The target is a HEPN domain-containing protein from Thermoprotei.

Target sequence: MELISKGEESFELAKMSMEKGVYWLVCFLSHQSVELVAKGKLYIKAGSFPFTHNICTLIRLLGNPSQEVLDACEFLNPHYTASRYSQMDYYSKNTAELCMRNAEVILSWLKTL

Starting minibinder sequence: NEMREFLEEFFPAVYEFLKEFGDDDDMRELNDMYDEFSSSDSEEEIEEILSELMQLLHRVLSR

All structures and effects described here are computed predictions, not measurements.

## Trial 1

What do the binder mutations E2F, E8Y, E9Q and A13W achieve?

Prediction: They are expected to reduce affinity, so the starting design stays. Phe2 adds contacts with target Leu3, Leu36 and Lys39, Gln9 hydrogen-bonds to target Arg84, and Trp13 spreads beyond target Phe28. Tyr8 finds no steady partner, and binder Met3 loses target Leu3. Extra contacts need not mean a better fit.

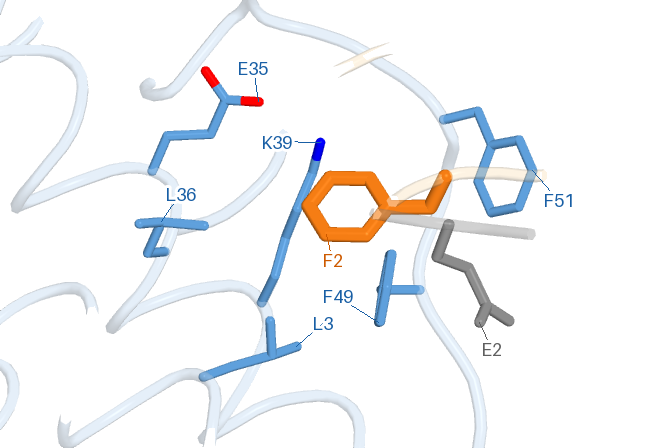
E2F near target Leu3, Leu36, Lys39, Phe49 and Phe51, with the old side chain gray, the new orange and target residues blue. Dashes in these pictures mark polar contacts in a single prediction; the text counts only contacts that most of the models share.

## Trial 2

Do the positive charges of E16K and H58R matter?

Prediction: The pair is predicted to be neutral and is dropped. Lys16 keeps target Trp24, loses Met88 and hydrogen-bonds to the target backbone, while Arg58 adds a salt bridge with target Glu9. The contacts do not explain why nothing is gained.

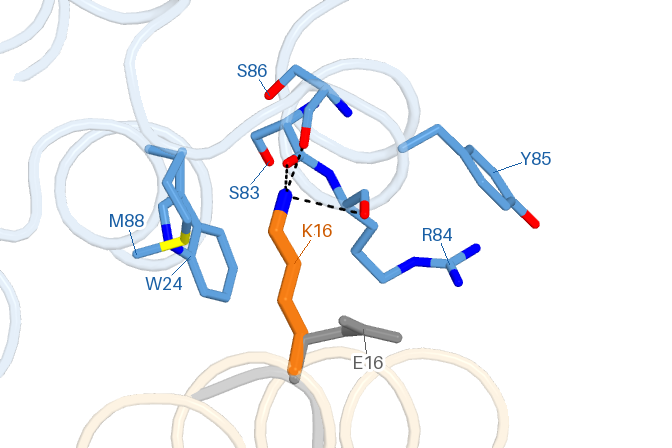
E16K beside target Trp24, Ser83, Arg84, Ser86 and Met88.

## Trial 3

How do E9K, F21M, L61M and R63S fare?

Prediction: The calculation strongly disfavors them and cannot place the binder reliably. Binder Glu9 previously lay against target Tyr80, while binder Phe21, Leu61 and Arg63 all met target Lys20. Changing that cluster may loosen one end of the interface.

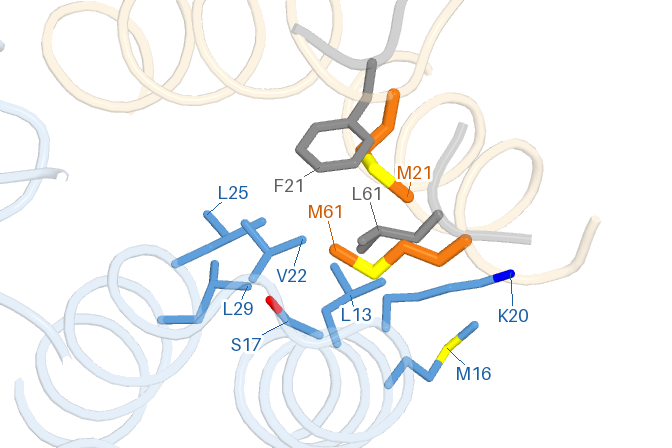
L61M and F21M near target Met16, Ser17, Lys20 and Val22.

## Trial 4

What follows from E5K, F10Y, L50V and L61S?

Prediction: The modelled interaction gets much weaker, and the binder's position becomes uncertain. Small, polar serine may fail to replace Leu61 against target Met16, Ser17 and Lys20, though the hydroxyl added at binder position 10, or the other mutations, could also contribute.

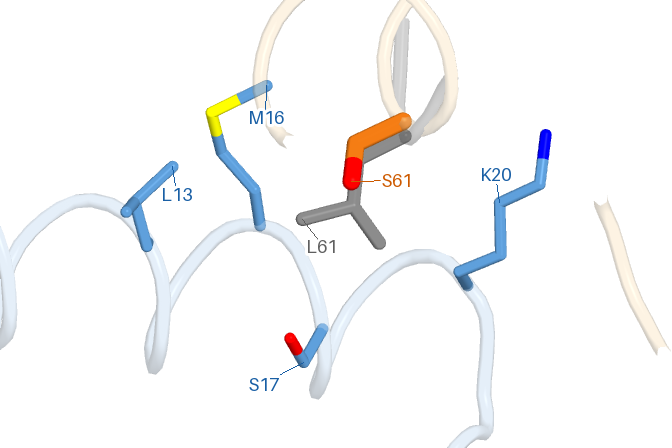
L61S, overlaid on the earlier design's pose, with target Leu13, Met16, Ser17 and Lys20.

## Trial 5

Does the third helix respond to M54L and H58M?

Prediction: Affinity is expected to stay similar, and neither is kept. Leu54 retains target Lys6, Glu9 and Leu13 but loses Ser10. Met58 covers target Leu13 and Met16 as histidine did, suggesting that this surface accepts several shapes.

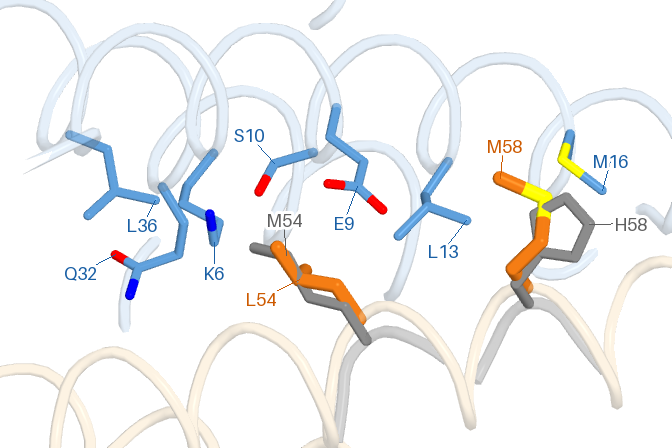
M54L and H58M facing target Lys6, Glu9, Leu13 and Met16.

## Trial 6

What happens with E2D, E5D, E9A and H58R?

Prediction: The set is predicted to be beneficial and becomes the best design so far. Arg58 adds a salt bridge with target Glu9, and Ala9 rests on target Phe28 where glutamate met Tyr80. Both aspartates remain near target Phe51. H58R brought no gain alongside E16K, so removing a charge beside aromatic rings may matter, but no mutation is isolated.

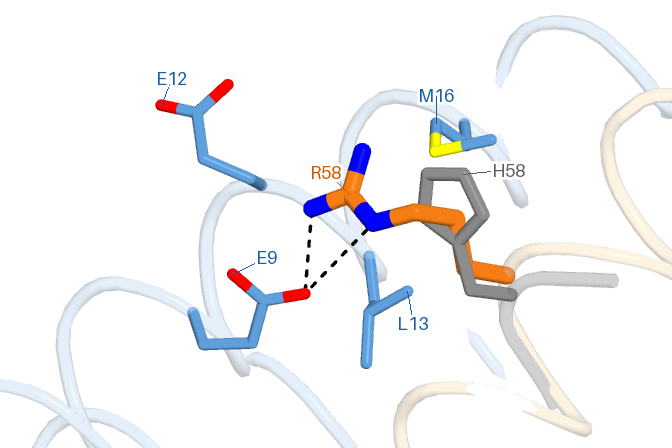
H58R among target Glu9, Glu12, Leu13 and Met16.

## Trial 7

How does this new design handle F6M, A13V, F17S and L57K?

Prediction: They are expected to reduce affinity sharply, and no dependable complex emerges. Phe17 had covered target Val22, Trp24 and Leu25, and Leu57 had met target Leu29. Serine and lysine probably suit this hydrophobic patch poorly.

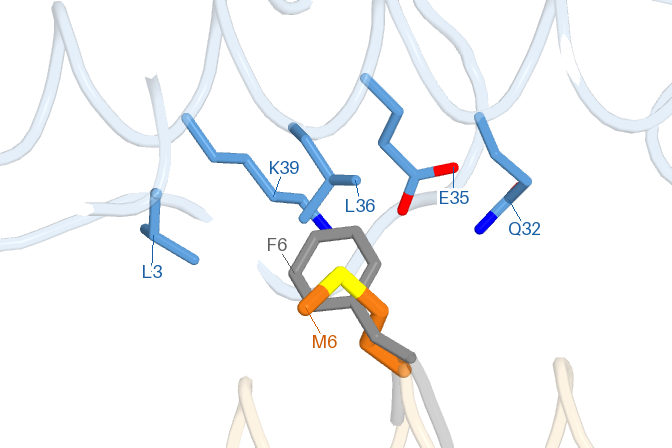
F6M, superimposed on the earlier design's pose, with target Leu3, Glu35, Leu36 and Lys39.

## Trial 8

What comes of the smaller residues in F10G and R58S?

Prediction: The modelled interaction gets weaker. Glycine gives up the ring that lay against target Phe28, Leu29 and Gln32, probably leaving a gap. Ser58 loses the salt bridge and only grazes target Leu13 and Met16.

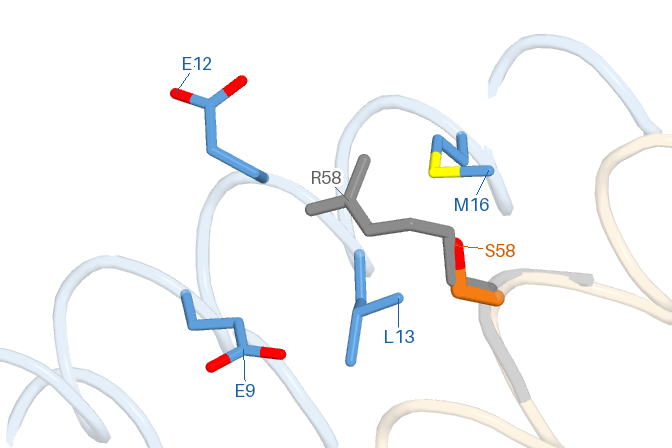
R58S opposite target Glu9, Leu13 and Met16.

## Trial 9

Where do N1F, F10Y, L50I and L61F lead?

Prediction: They are disfavored by the calculation. Phe1 reaches target Leu3 and Tyr43, Tyr10 hydrogen-bonds to target Ser10, Ile50 keeps target Lys6, and Phe61 adds target Leu25. Binder Leu57 shifts from target Leu29 to Leu13, hinting that the added bulk disturbs central packing.

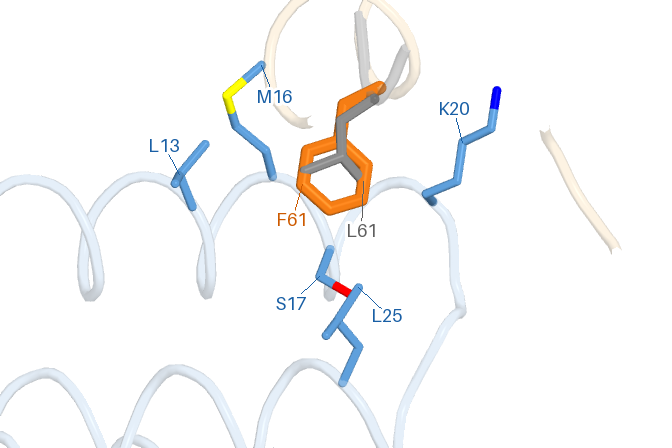
L61F near target Leu13, Met16, Lys20 and Leu25.

## Trial 10

What is the effect of N1Y, D2A, E16F and E47F?

Prediction: The combination is predicted to be deleterious. Tyr1, Phe16 and Phe47 gain target Phe51, Tyr85 and Leu3, respectively, and Ala2 keeps aspartate's partners. These contacts leave the decline unexplained.

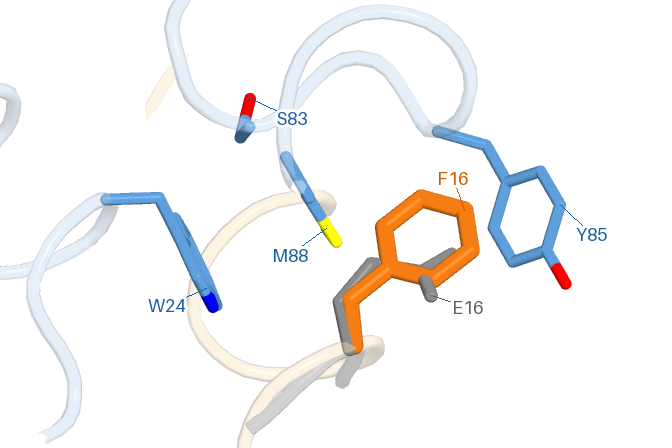
E16F alongside target Trp24, Tyr85 and Met88.

## Trial 11

Do N1V, A9I, F21H and R63Y shift the balance?

Prediction: The modelled interaction is essentially unchanged. Val1 gains target Met1 and Tyr43, Ile9 adds target His53 and Tyr80, and His21 keeps phenylalanine's partners. Tyr63 loses the backbone hydrogen bond to target Lys20, so gains and losses may cancel.

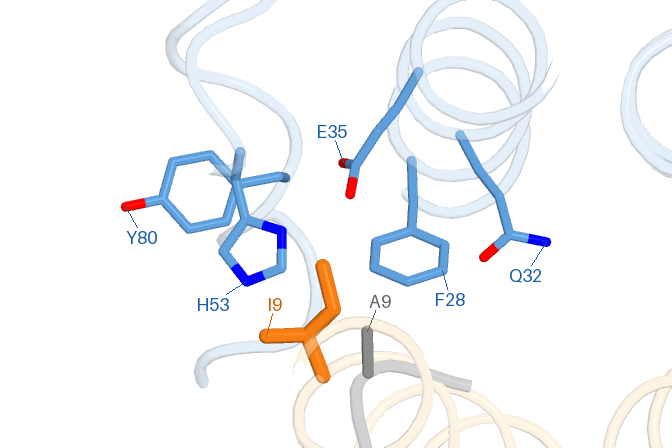
A9I with target Phe28, His53 and Tyr80.

## Trial 12

What about D2N, A9P, R58L and V60G?

Prediction: They are predicted to be neutral, although proline and glycine often destabilize helices. Asn2 hydrogen-bonds to the backbone of target Phe49, and Pro9 adds target His53. Leu58 still covers target Leu13 and Met16, suggesting that the lost salt bridge is dispensable here.

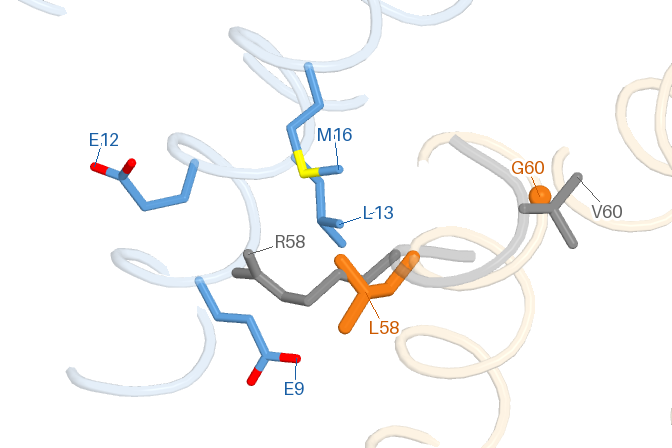
R58L and V60G with target Glu9, Leu13 and Met16.

## Trial 13

How do the hydrophobic swaps F10I and L57F turn out?

Prediction: They are strongly disfavored by the calculation. Ile10 loses target Leu29 and Gln32 and only brushes Phe28, while Phe57 leaves target Leu29 for Leu13 and Leu25. Shape appears to matter here as well as hydrophobicity.

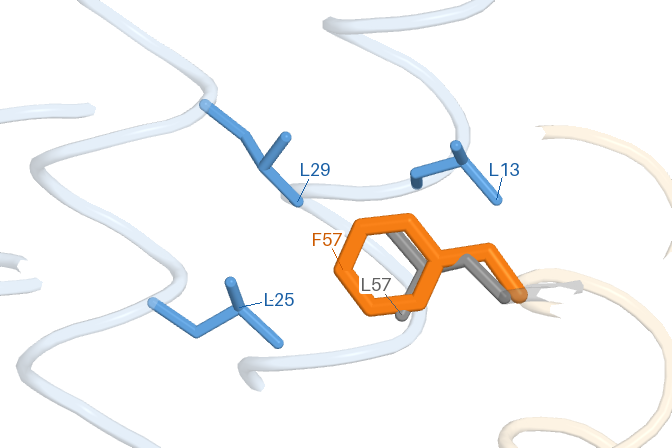
L57F beside target Leu13, Leu25 and Leu29.

## Trial 14

What if F6V accompanies E16F?

Prediction: Little change in affinity is expected, and the trial 6 design remains the best so far. Val6 keeps target Leu36 but loses Leu3, Glu35 and Lys39, while Phe16 adds target Tyr85. Either both positions are tolerant or the mutations offset each other.

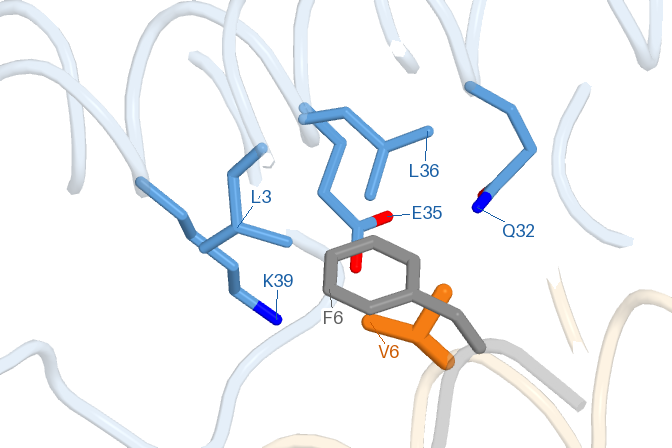
F6V facing target Leu3, Glu35, Leu36 and Lys39.

## Trial 15

What do L7V and F10W bring?

Prediction: They are expected to enhance affinity, and both join the best design so far. Trp10 keeps target Phe28, Leu29 and Gln32, adds Ser10 and Leu13, and hydrogen-bonds to Gln32. Binder Glu47 also gains a salt bridge with target Lys6. Position 7 has no steady target contact before or after, so tryptophan's broad ring and NH donor are the likelier cause, though F10W is not tested alone.

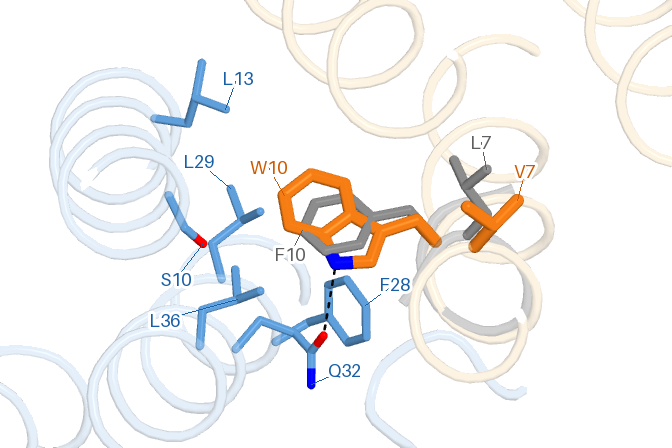
F10W and L7V with target Ser10, Leu13, Phe28, Leu29 and Gln32.

## Trial 16

On that background, how do N1S and F21Y perform?

Prediction: The calculation shows no clear preference, and neither is kept. Ser1, like asparagine, has no lasting target contact, and Tyr21 meets target Lys20 and Val22 as phenylalanine did.

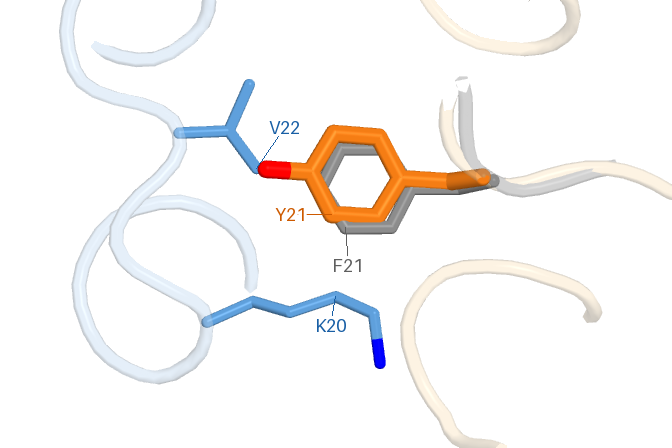
F21Y next to target Lys20 and Val22.

## Trial 17

What results from pairing F21Y with D23N?

Prediction: The pair is predicted to be neutral and is set aside. Tyr21 keeps target Val22 but loses Lys20, and binder loop position 23 still has no steady target partner. The added hydroxyl seems to offer little.

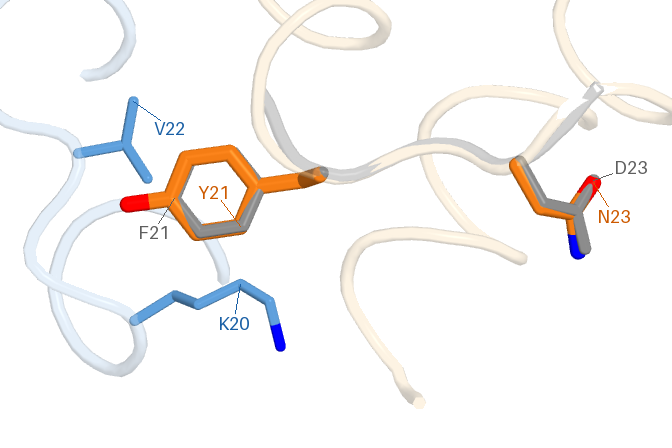
F21Y and D23N with target Lys20 and Val22.

## What the target wants

The overall best design comes from trial 15. It carries E2D, E5D, L7V, E9A, F10W and H58R, and is predicted to bind better than the start.

Final sequence: NDMRDFVEAWFPAVYEFLKEFGDDDDMRELNDMYDEFSSSDSEEEIEEILSELMQLLRRVLSR

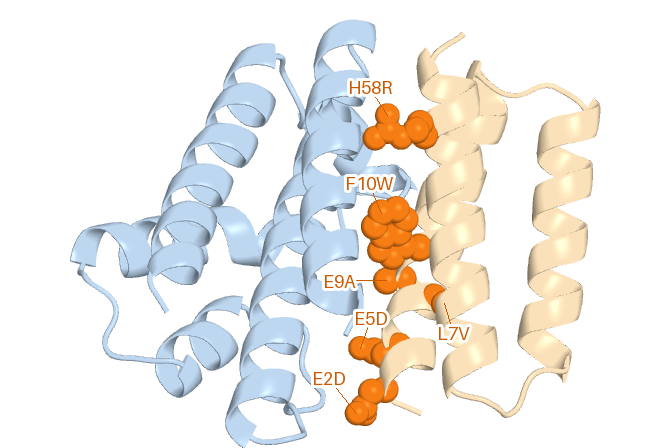
The final complex, with the target pale blue, the binder pale orange and side chains that differ from the start as orange spheres.

The predictions favor a large aromatic residue at binder position 10, preferably tryptophan, against target Leu13, Phe28, Leu29 and Gln32. Around it, they favor keeping hydrophobic Phe17 on target Val22, Trp24 and Leu25, Leu57 on target Leu29, and Leu61 on target Met16. The preferred design also has a small Ala9, with Arg58 and Glu47 pairing with target Glu9 and Lys6. Binder positions 6, 9, 16, 21, 54 and 58 accept alternatives in some combinations.

The calculation disfavors sets that put glycine, isoleucine or tyrosine at position 10, replace Phe17, Leu57 or Leu61, or add several aromatic rings around the edges. Because these mutations always come in groups, each position's preference remains an inference.